Designing a minibinder for a DUF952 protein

The target is a DUF952 domain-containing protein from Lacihabitans soyangensis.

Target sequence: MISLQMQWWLTTINSKMLYHVVKETHWNTFKKSNLYFSETFDTENFIHLSEASQIKGVLKRYYKNQNNLLILCIEKEKLTSDLIYEKATNNDYFPHLYGGLNINAISKIIKGTYLELIDIEL

Starting binder sequence: PSEIERQFQRLLERAIAIELESEAARNQARRNGDTELYRIAERVAQASARTHDLIDEVLDVLAQ

In silico complex, binder last:
């Protein structure tokens, strides 16, 4: 019998969609690019992605009360860089993309403020 | 916002950077197979996350 933690992890990994929160001003610097890189890519060497169930926590911890936020909705199977799930300090596993995010993997972009996005259904 | 709120907003930015960079360093230690460094880096990351939590508590109080 697998643990509840392992069962949750396996269910999360099998979802077809991933998400990324970014400030619109940063996103706009990639208007003519085929690849996107996060604000922290140069220091982390990966883009921090999220499962649907993780987005509320990411918004609350890193984007609280900010405006002009975007959620990039990403088709996992279209990603061209290596996707590796790595443990964060809260013992959750987050998908880390080790390379650029190919723009054609993004199927939808949702714009809003923190307050508009915090309870979004994904 | 008050000057003390601005001070903690700046501290929040720094705490987040330390948390994220220490997590990345821990992950690099794991990829390098350095289990001793991994354990120490995890402790740094945990301390940084706790500092971030405390700064959030201060900012929540100041927003009331």
């Amino acid at each position: 019998m697998i643990s509840l933690q392992m069962q949750w992890w396996l269910t999360t990994i099998n979802s077809k969609m991933l998400y990324h929160v970014v400030k619109e001003t940063h996103w706009n610097t990639f208007k003519k690019s085929n690849l996107y890189f996060s604000e922290t890519f140069d220091t982390e060497n990966f883009i921090h992605l999220s499962e649907a169930s993780q987005i509320k926590g990411v918004l609350k911890r890193y984007y609280k009360n900010q405006n002009n936020l975007l959620i990039l909705c990403i088709e996992k199977e279209k990603l061209t860089s290596d996707l590796i799930y790595e443990k964060a300090t809260n013992n959750d596993y987050f998908p880390h993309l080790y390379g650029g995010l190919n723009i054609n993997a993004i199927s939808k972009i949702i714009k809003g403020t923190y307050l508009e996005l915090i309870d979004i259904e994904l | 916002p008050s000057e003390i709120e601005r001070q903690f907003q700046r501290l929040l930015e720094r705490a987040i950077a330390i948390e994220l960079e220490s997590e990345a360093a821990r992950n690099q230690a794991r990829r390098n197979g350095d289990t001793e460094l991994y354990r120490i880096a995890e402790r740094v990351a945990q301390a940084s996350a706790r500092t971030h939590d405390l700064i959030d508590e201060v900012l929540d109080v100041l927003a009331q």

All structures and binding outcomes described here are computed predictions, not measurements.

1. In the starting design, L20 on the binder's first helix rests against target Y62. Does L20K improve predicted binding? No, it's roughly neutral, and the starting design remains the running best. The lysine still lies against Y62, and elsewhere binder R31 gains a hydrogen bond to target Y98. The hydrocarbon stem of lysine can probably stand in for leucine beside the aromatic ring.

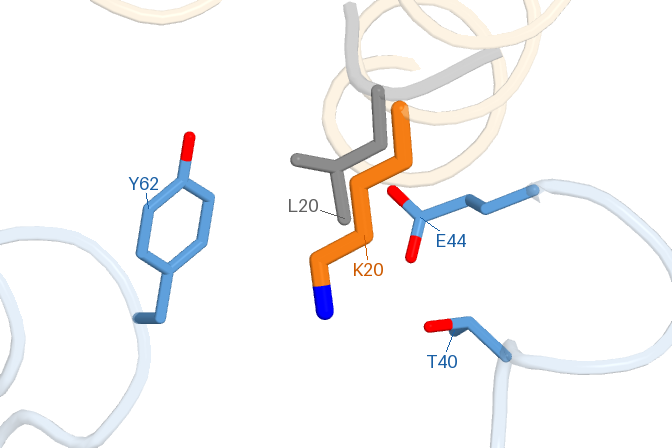
L20K is shown with the old side chain in gray, the new one in orange, and target T40, E44 and Y62 in blue. In every panel, a dashed line is a polar contact in that particular model; the text counts only contacts that most of the models share.

2. Farther along the first helix, binder R31 only grazes target I84, E86 and Y98. Verdict on R31L? Neutral in the prediction, so the mutation is not kept. Leucine settles against Y98, and this nonpolar contact may be worth about as much as the loose contacts of the arginine it replaces.

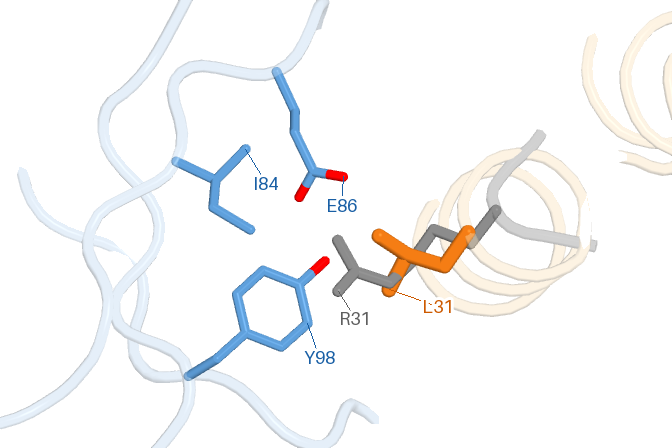
R31L is shown with target I84, E86 and Y98.

3. On the binder's second helix, A49 sits against target T89, and its backbone forms a hydrogen bond with target R61. Does the A49N variant represent an improvement in predicted binding? No, a regression, and alanine stays. The binder can no longer be placed reliably, so there are no new contacts to read. One possibility is that the polar amide loses contact with water here without finding a suitable partner.

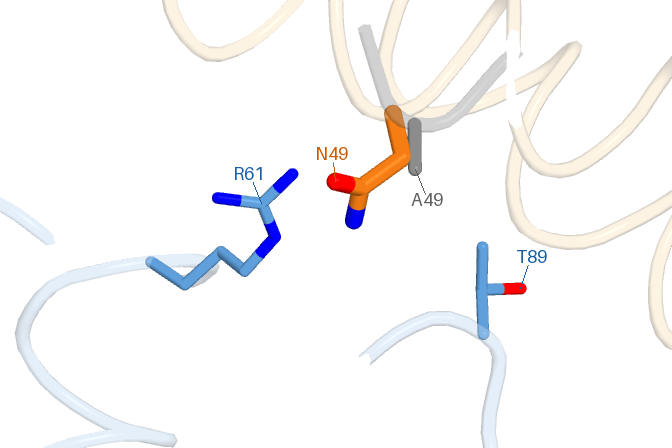
A49N is shown with target R61 and T89.

4. This design combines E23D on the first helix with R43E on the second. Binder E23 lies against target T89 and hydrogen-bonds to its side chain and backbone, while binder R43 has no lasting target contact. Does the variant retain less predicted affinity than the running best? No, it holds more, and both mutations are carried forward. The shorter D23 only brushes target A88 and T89, and E43 makes no consistent contact. Elsewhere, binder E19 and R31 gain hydrogen bonds to target Y62 and Y98, respectively. A shift in seating or the change in overall charge may help, but neither mutation can be credited alone.

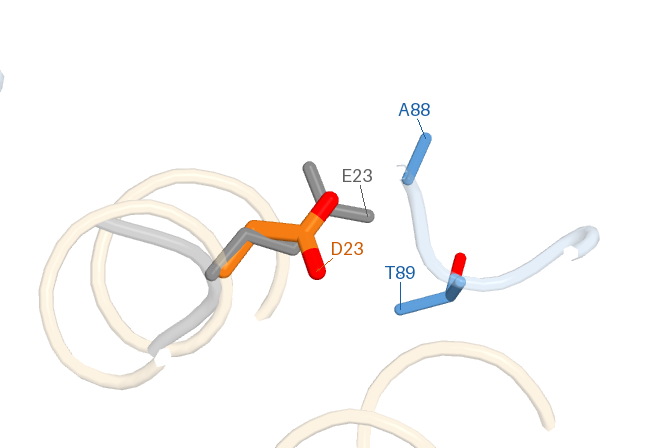
E23D is shown with target A88 and T89.

5. Binder R31 now forms a salt bridge with target E86 and lies against target Y98, to which it also hydrogen-bonds. Does R31E improve binding? No, it is predicted to make binding far worse, and arginine stays. No dependable arrangement of the complex emerges. Reversing the charge probably turns attraction to E86 into repulsion.

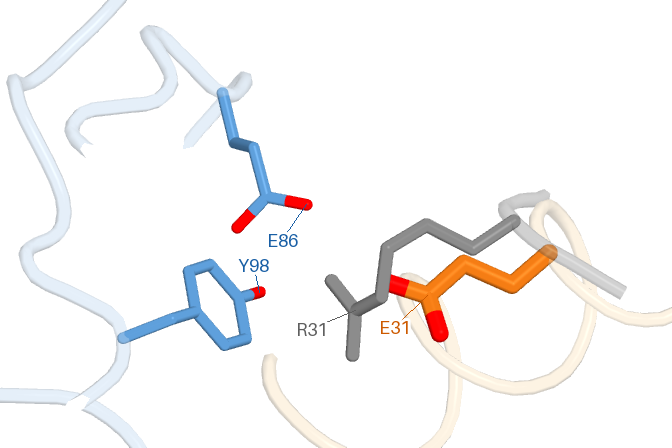
R31E is shown with target E86 and Y98.

6. Binder D23 is in faint contact with target A88 and T89, as binder E42, on the second helix, is with target K87. Verdict on D23E together with E42D? Detrimental to predicted binding, so neither is kept. E23 recovers its close fit and hydrogen bonds with T89, while D42 still only skims K87. Binder R26, however, now presses against K87, bringing positive charges together. That repulsion may outweigh the recovered bonds, though this design does not separate the effects of its mutations.

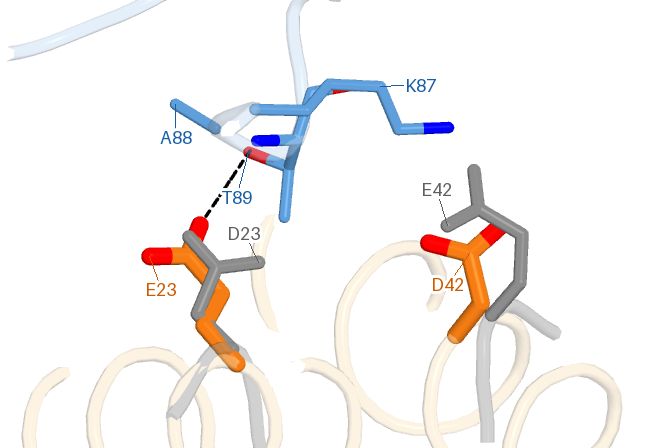
D23E and E42D are shown with target K87, A88 and T89.

7. A24, on the binder's first helix, nestles against target E44 and F46. Does the A24R variant represent an improvement in binding? No, the prediction is a large regression, and the running best stands. The binder's position becomes uncertain. Although arginine could in principle pair with E44, the likelier reading is that a site suited to a methyl group has no room for it.

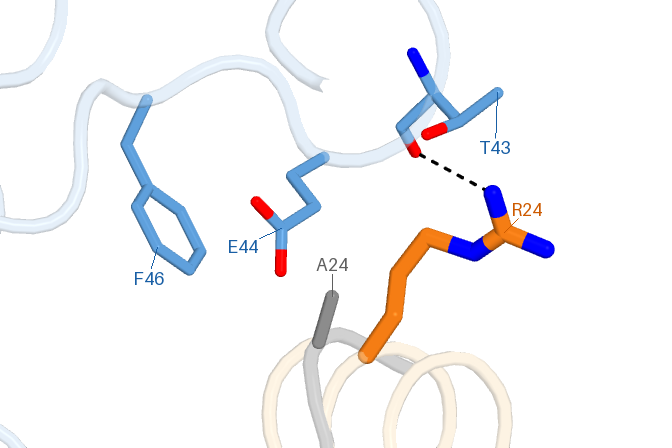
A24R is shown with target T43, E44 and F46.

8. A45, on the binder's second helix, just reaches target T89. Does the A45L variant retain less predicted affinity than the running best? Yes, it retains less and is dropped. Leucine makes fuller contact with T89, but binder D23 ends up near target E44, another negative charge. The added bulk may nudge the binder into a less favorable position, costing more than the new contact provides.

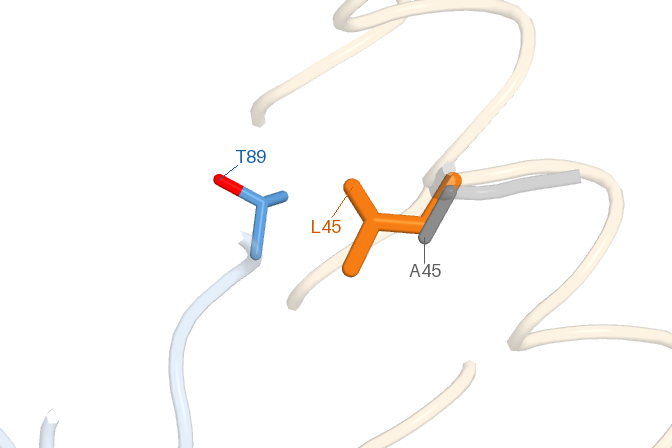
A45L is shown with target T89.

9. Binder A49 still meets target T89 and makes its backbone hydrogen bond to target R61. Does A49F improve predicted binding? No, it's roughly neutral, and the running best is unchanged. Phenylalanine keeps the backbone bond and spreads across target R61, T89 and N90. Binder D23 and R26 gain hydrogen bonds to T89, and binder E19 settles against target Y62, but binder Q46 loses a hydrogen bond to the T89 backbone. There appears to be room for a large nonpolar ring, although the contacts do not fully explain why it brings no gain.

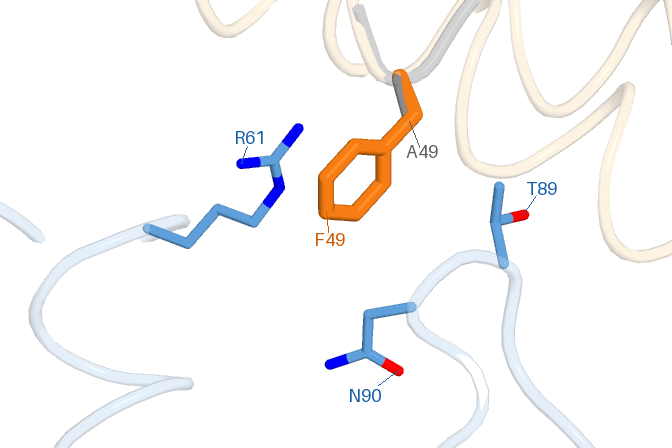
A49F is shown with target R61, T89 and N90.

10. R26, on the binder's first helix, hydrogen-bonds to the backbone of target K87. Verdict on R26M? Beneficial in the prediction, and this design becomes the running best. Methionine hardly contacts K87, but binder E42 now forms a salt bridge with that lysine. The gain comes even though binder Q46 loses its hydrogen bond to the backbone of target T89 and binder A49 loses its close contact with that residue. Removing a positive charge beside K87 probably eases repulsion and frees the lysine to pair with E42.

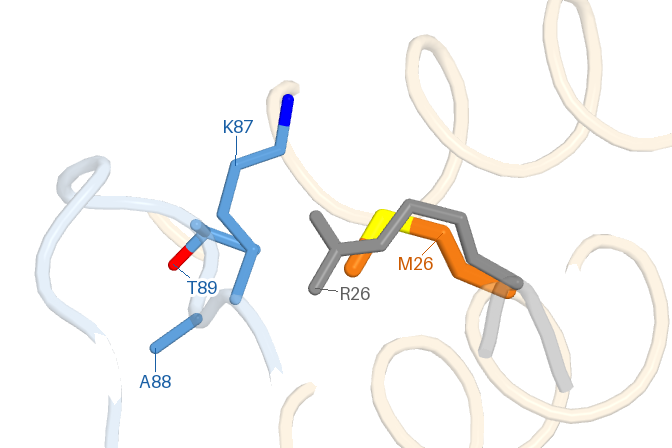
R26M is shown with target K87, A88 and T89.

11. The mutation E42D shortens the binder side chain that forms this salt bridge with target K87. Does the variant represent an improvement? No; predicted binding is neither better nor worse, and glutamate stays. Aspartate preserves the bridge. Binder E19 gains contact with target T89, while binder D23 meets target A88 and hydrogen-bonds to the T89 backbone. In this setting, the negative charge at position 42 seems to matter more than its reach.

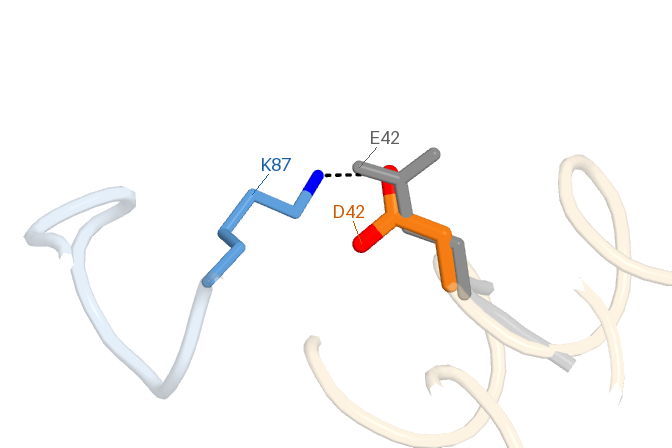
E42D is shown with target K87.

12. This design pairs A24V with A45G. Binder A24 fits against target E44 and F46, and binder A45 lightly contacts target T89. Does the variant retain less predicted affinity than the running best? Yes, far less, and both mutations are discarded. V24 keeps the same neighbors and G45 still skims T89. Binder D23 gains a hydrogen bond to the T89 backbone and binder M26 meets target A88, but binder H52 loses its contact with target Y62. Branched valine may wedge the surfaces apart, glycine may weaken the second helix, or both may contribute.

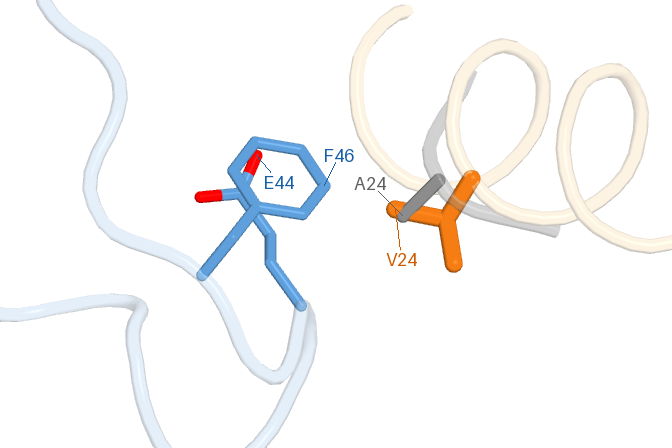
A24V is shown with target E44 and F46.

13. The backbone of binder A49 hydrogen-bonds to target R61. About a turn along the helix, binder H52 lies against target R61 and Y62 and hydrogen-bonds to the side chain and backbone of R61. Does A49Y combined with H52Q improve binding? No, it is predicted to make binding far worse, and neither mutation is kept. The prediction gives no trustworthy bound structure. Since phenylalanine is tolerated at position 49, loss of the histidine ring is a plausible cause, but tyrosine's polar hydroxyl could also be responsible.

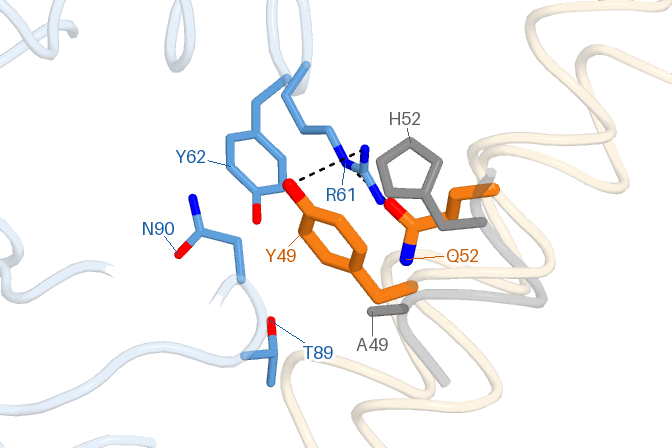
A49Y and H52Q are shown with target R61, Y62, T89 and N90.

14. Near the end of the second helix, binder D60 forms a salt bridge with target K64. Verdict on D60G? Neutral for predicted binding, so aspartate stays. Glycine has no persistent target contact, while binder A49 comes back against target T89. The bridge may contribute little, as is common for charge pairs exposed to water, or the regained contact may offset its loss.

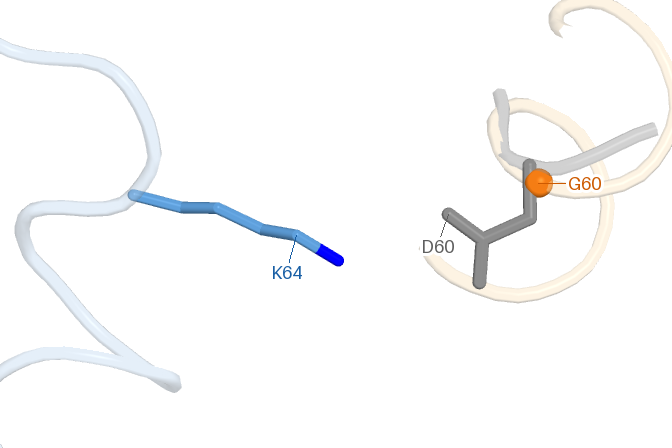
D60G is shown with target K64.

15. Binder R31 still has its salt bridge to target E86, along with its hydrogen bond and close contact with target Y98. Does the R31D variant represent an improvement in predicted binding? No, a severe regression, and it is set aside. As with glutamate here, the binder finds no well-defined placement. Leucine's earlier neutrality suggests that an acid facing E86 is especially harmful, though leucine was tried in a design where R31 was only loosely engaged.

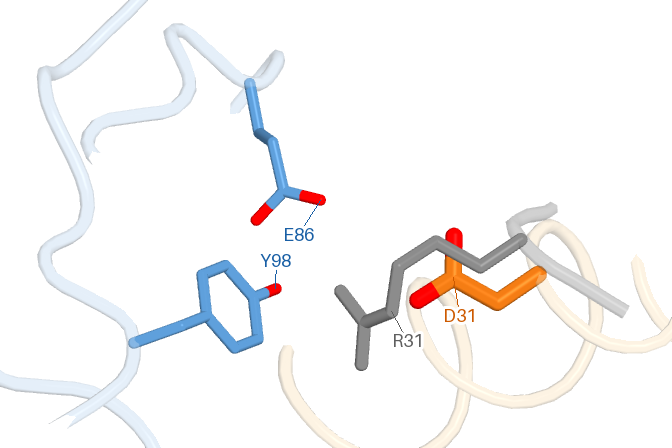
R31D is shown with target E86 and Y98.

16. Binder D23 makes only glancing contact with target K87, A88 and T89. Does the D23E variant retain less predicted affinity than the running best? No, it holds more, and the mutation is carried forward. The longer side chain lies against A88 and T89 and hydrogen-bonds to the side chain and backbone of T89, which probably explains the gain. Design 6 includes the same mutation but also has R26 and D42. With methionine at binder position 26, glutamate may be able to grip T89 without drawing a positive charge toward K87.

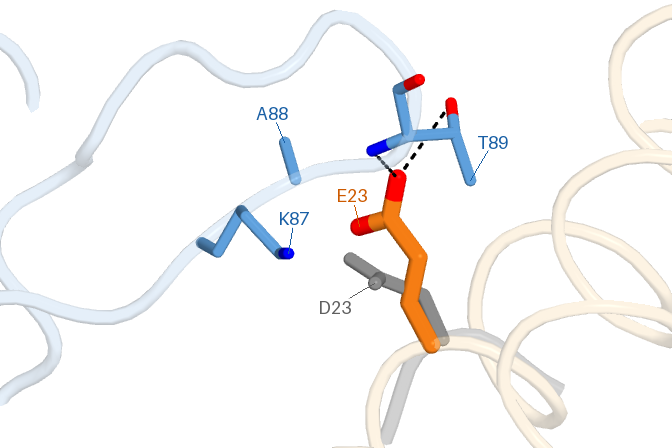
D23E is shown with target K87, A88 and T89.

17. D53, on the binder's second helix, forms a salt bridge with target R61. Does D53N improve predicted binding? No, it's roughly neutral, and aspartate stays. Asparagine hydrogen-bonds to R61 instead. An uncharged polar partner seems sufficient here, perhaps because binder E19 already offers that arginine a negative charge.

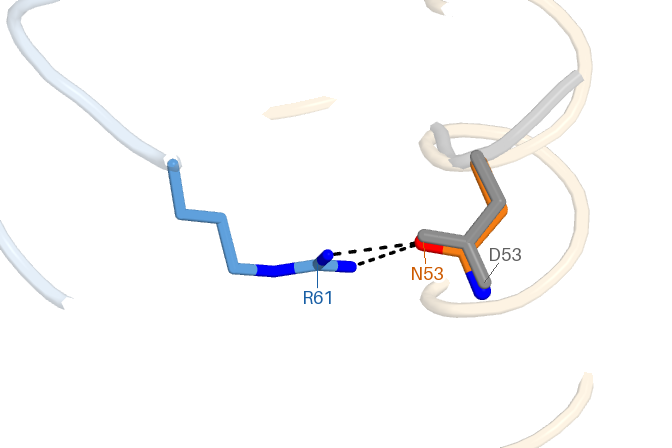
D53N is shown with target R61.

The best design overall is design 16, which has a confidently modelled interface and is predicted to bind far better than the start. Because position 23 returns to glutamate, it differs from the start only by R26M and R43E.

Final binder sequence: PSEIERQFQRLLERAIAIELESEAAMNQARRNGDTELYRIAEEVAQASARTHDLIDEVLDVLAQ

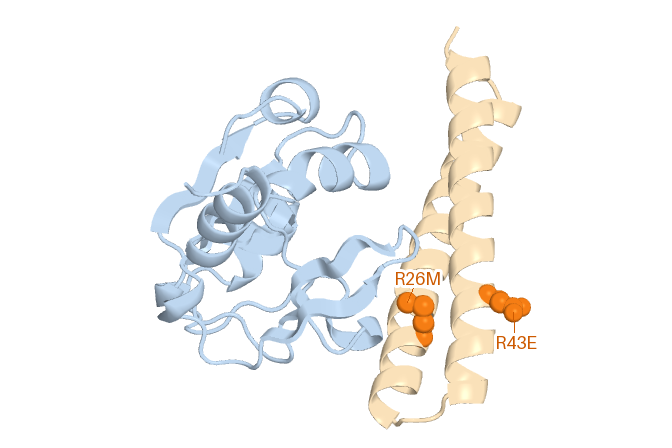
The whole final complex is shown with the target in pale blue, the binder in pale orange, and the side chains that differ from the start as orange spheres.

What does this target want from a binder? Along target E86 to T89, the predictions favor matched charges. Binder R30 and R31 pair with E86, and either acid at binder position 42 pairs with K87. Binder N27 lies against E86 and hydrogen-bonds to the K87 backbone. Uncharged methionine is favored over arginine at binder position 26, and with it in place, position 23 does better with glutamate, which is long enough to hydrogen-bond to T89. Binder E43 is retained, but its own contribution is never isolated.

Around target R61 and Y62, the favored design keeps binder H52 against both residues, E19 bonded to both, and the hydrocarbon side chains of I16 and L20 on the tyrosine ring. Facing target E44 and F46, the predictions favor a small alanine at binder position 24. They allow more freedom elsewhere on the binder, accepting lysine at 20, phenylalanine at 49, asparagine at 53 and the loss of the salt bridge at 60.

The predictions weigh against an acid at binder position 31, bulk at 24 or 45, and asparagine at 49. Replacing H52 and putting glycine at 45 also look risky, though each is tried only alongside another mutation. Added contacts do not by themselves improve predicted binding, and designs that bring like charges together across the interface fare worse despite them.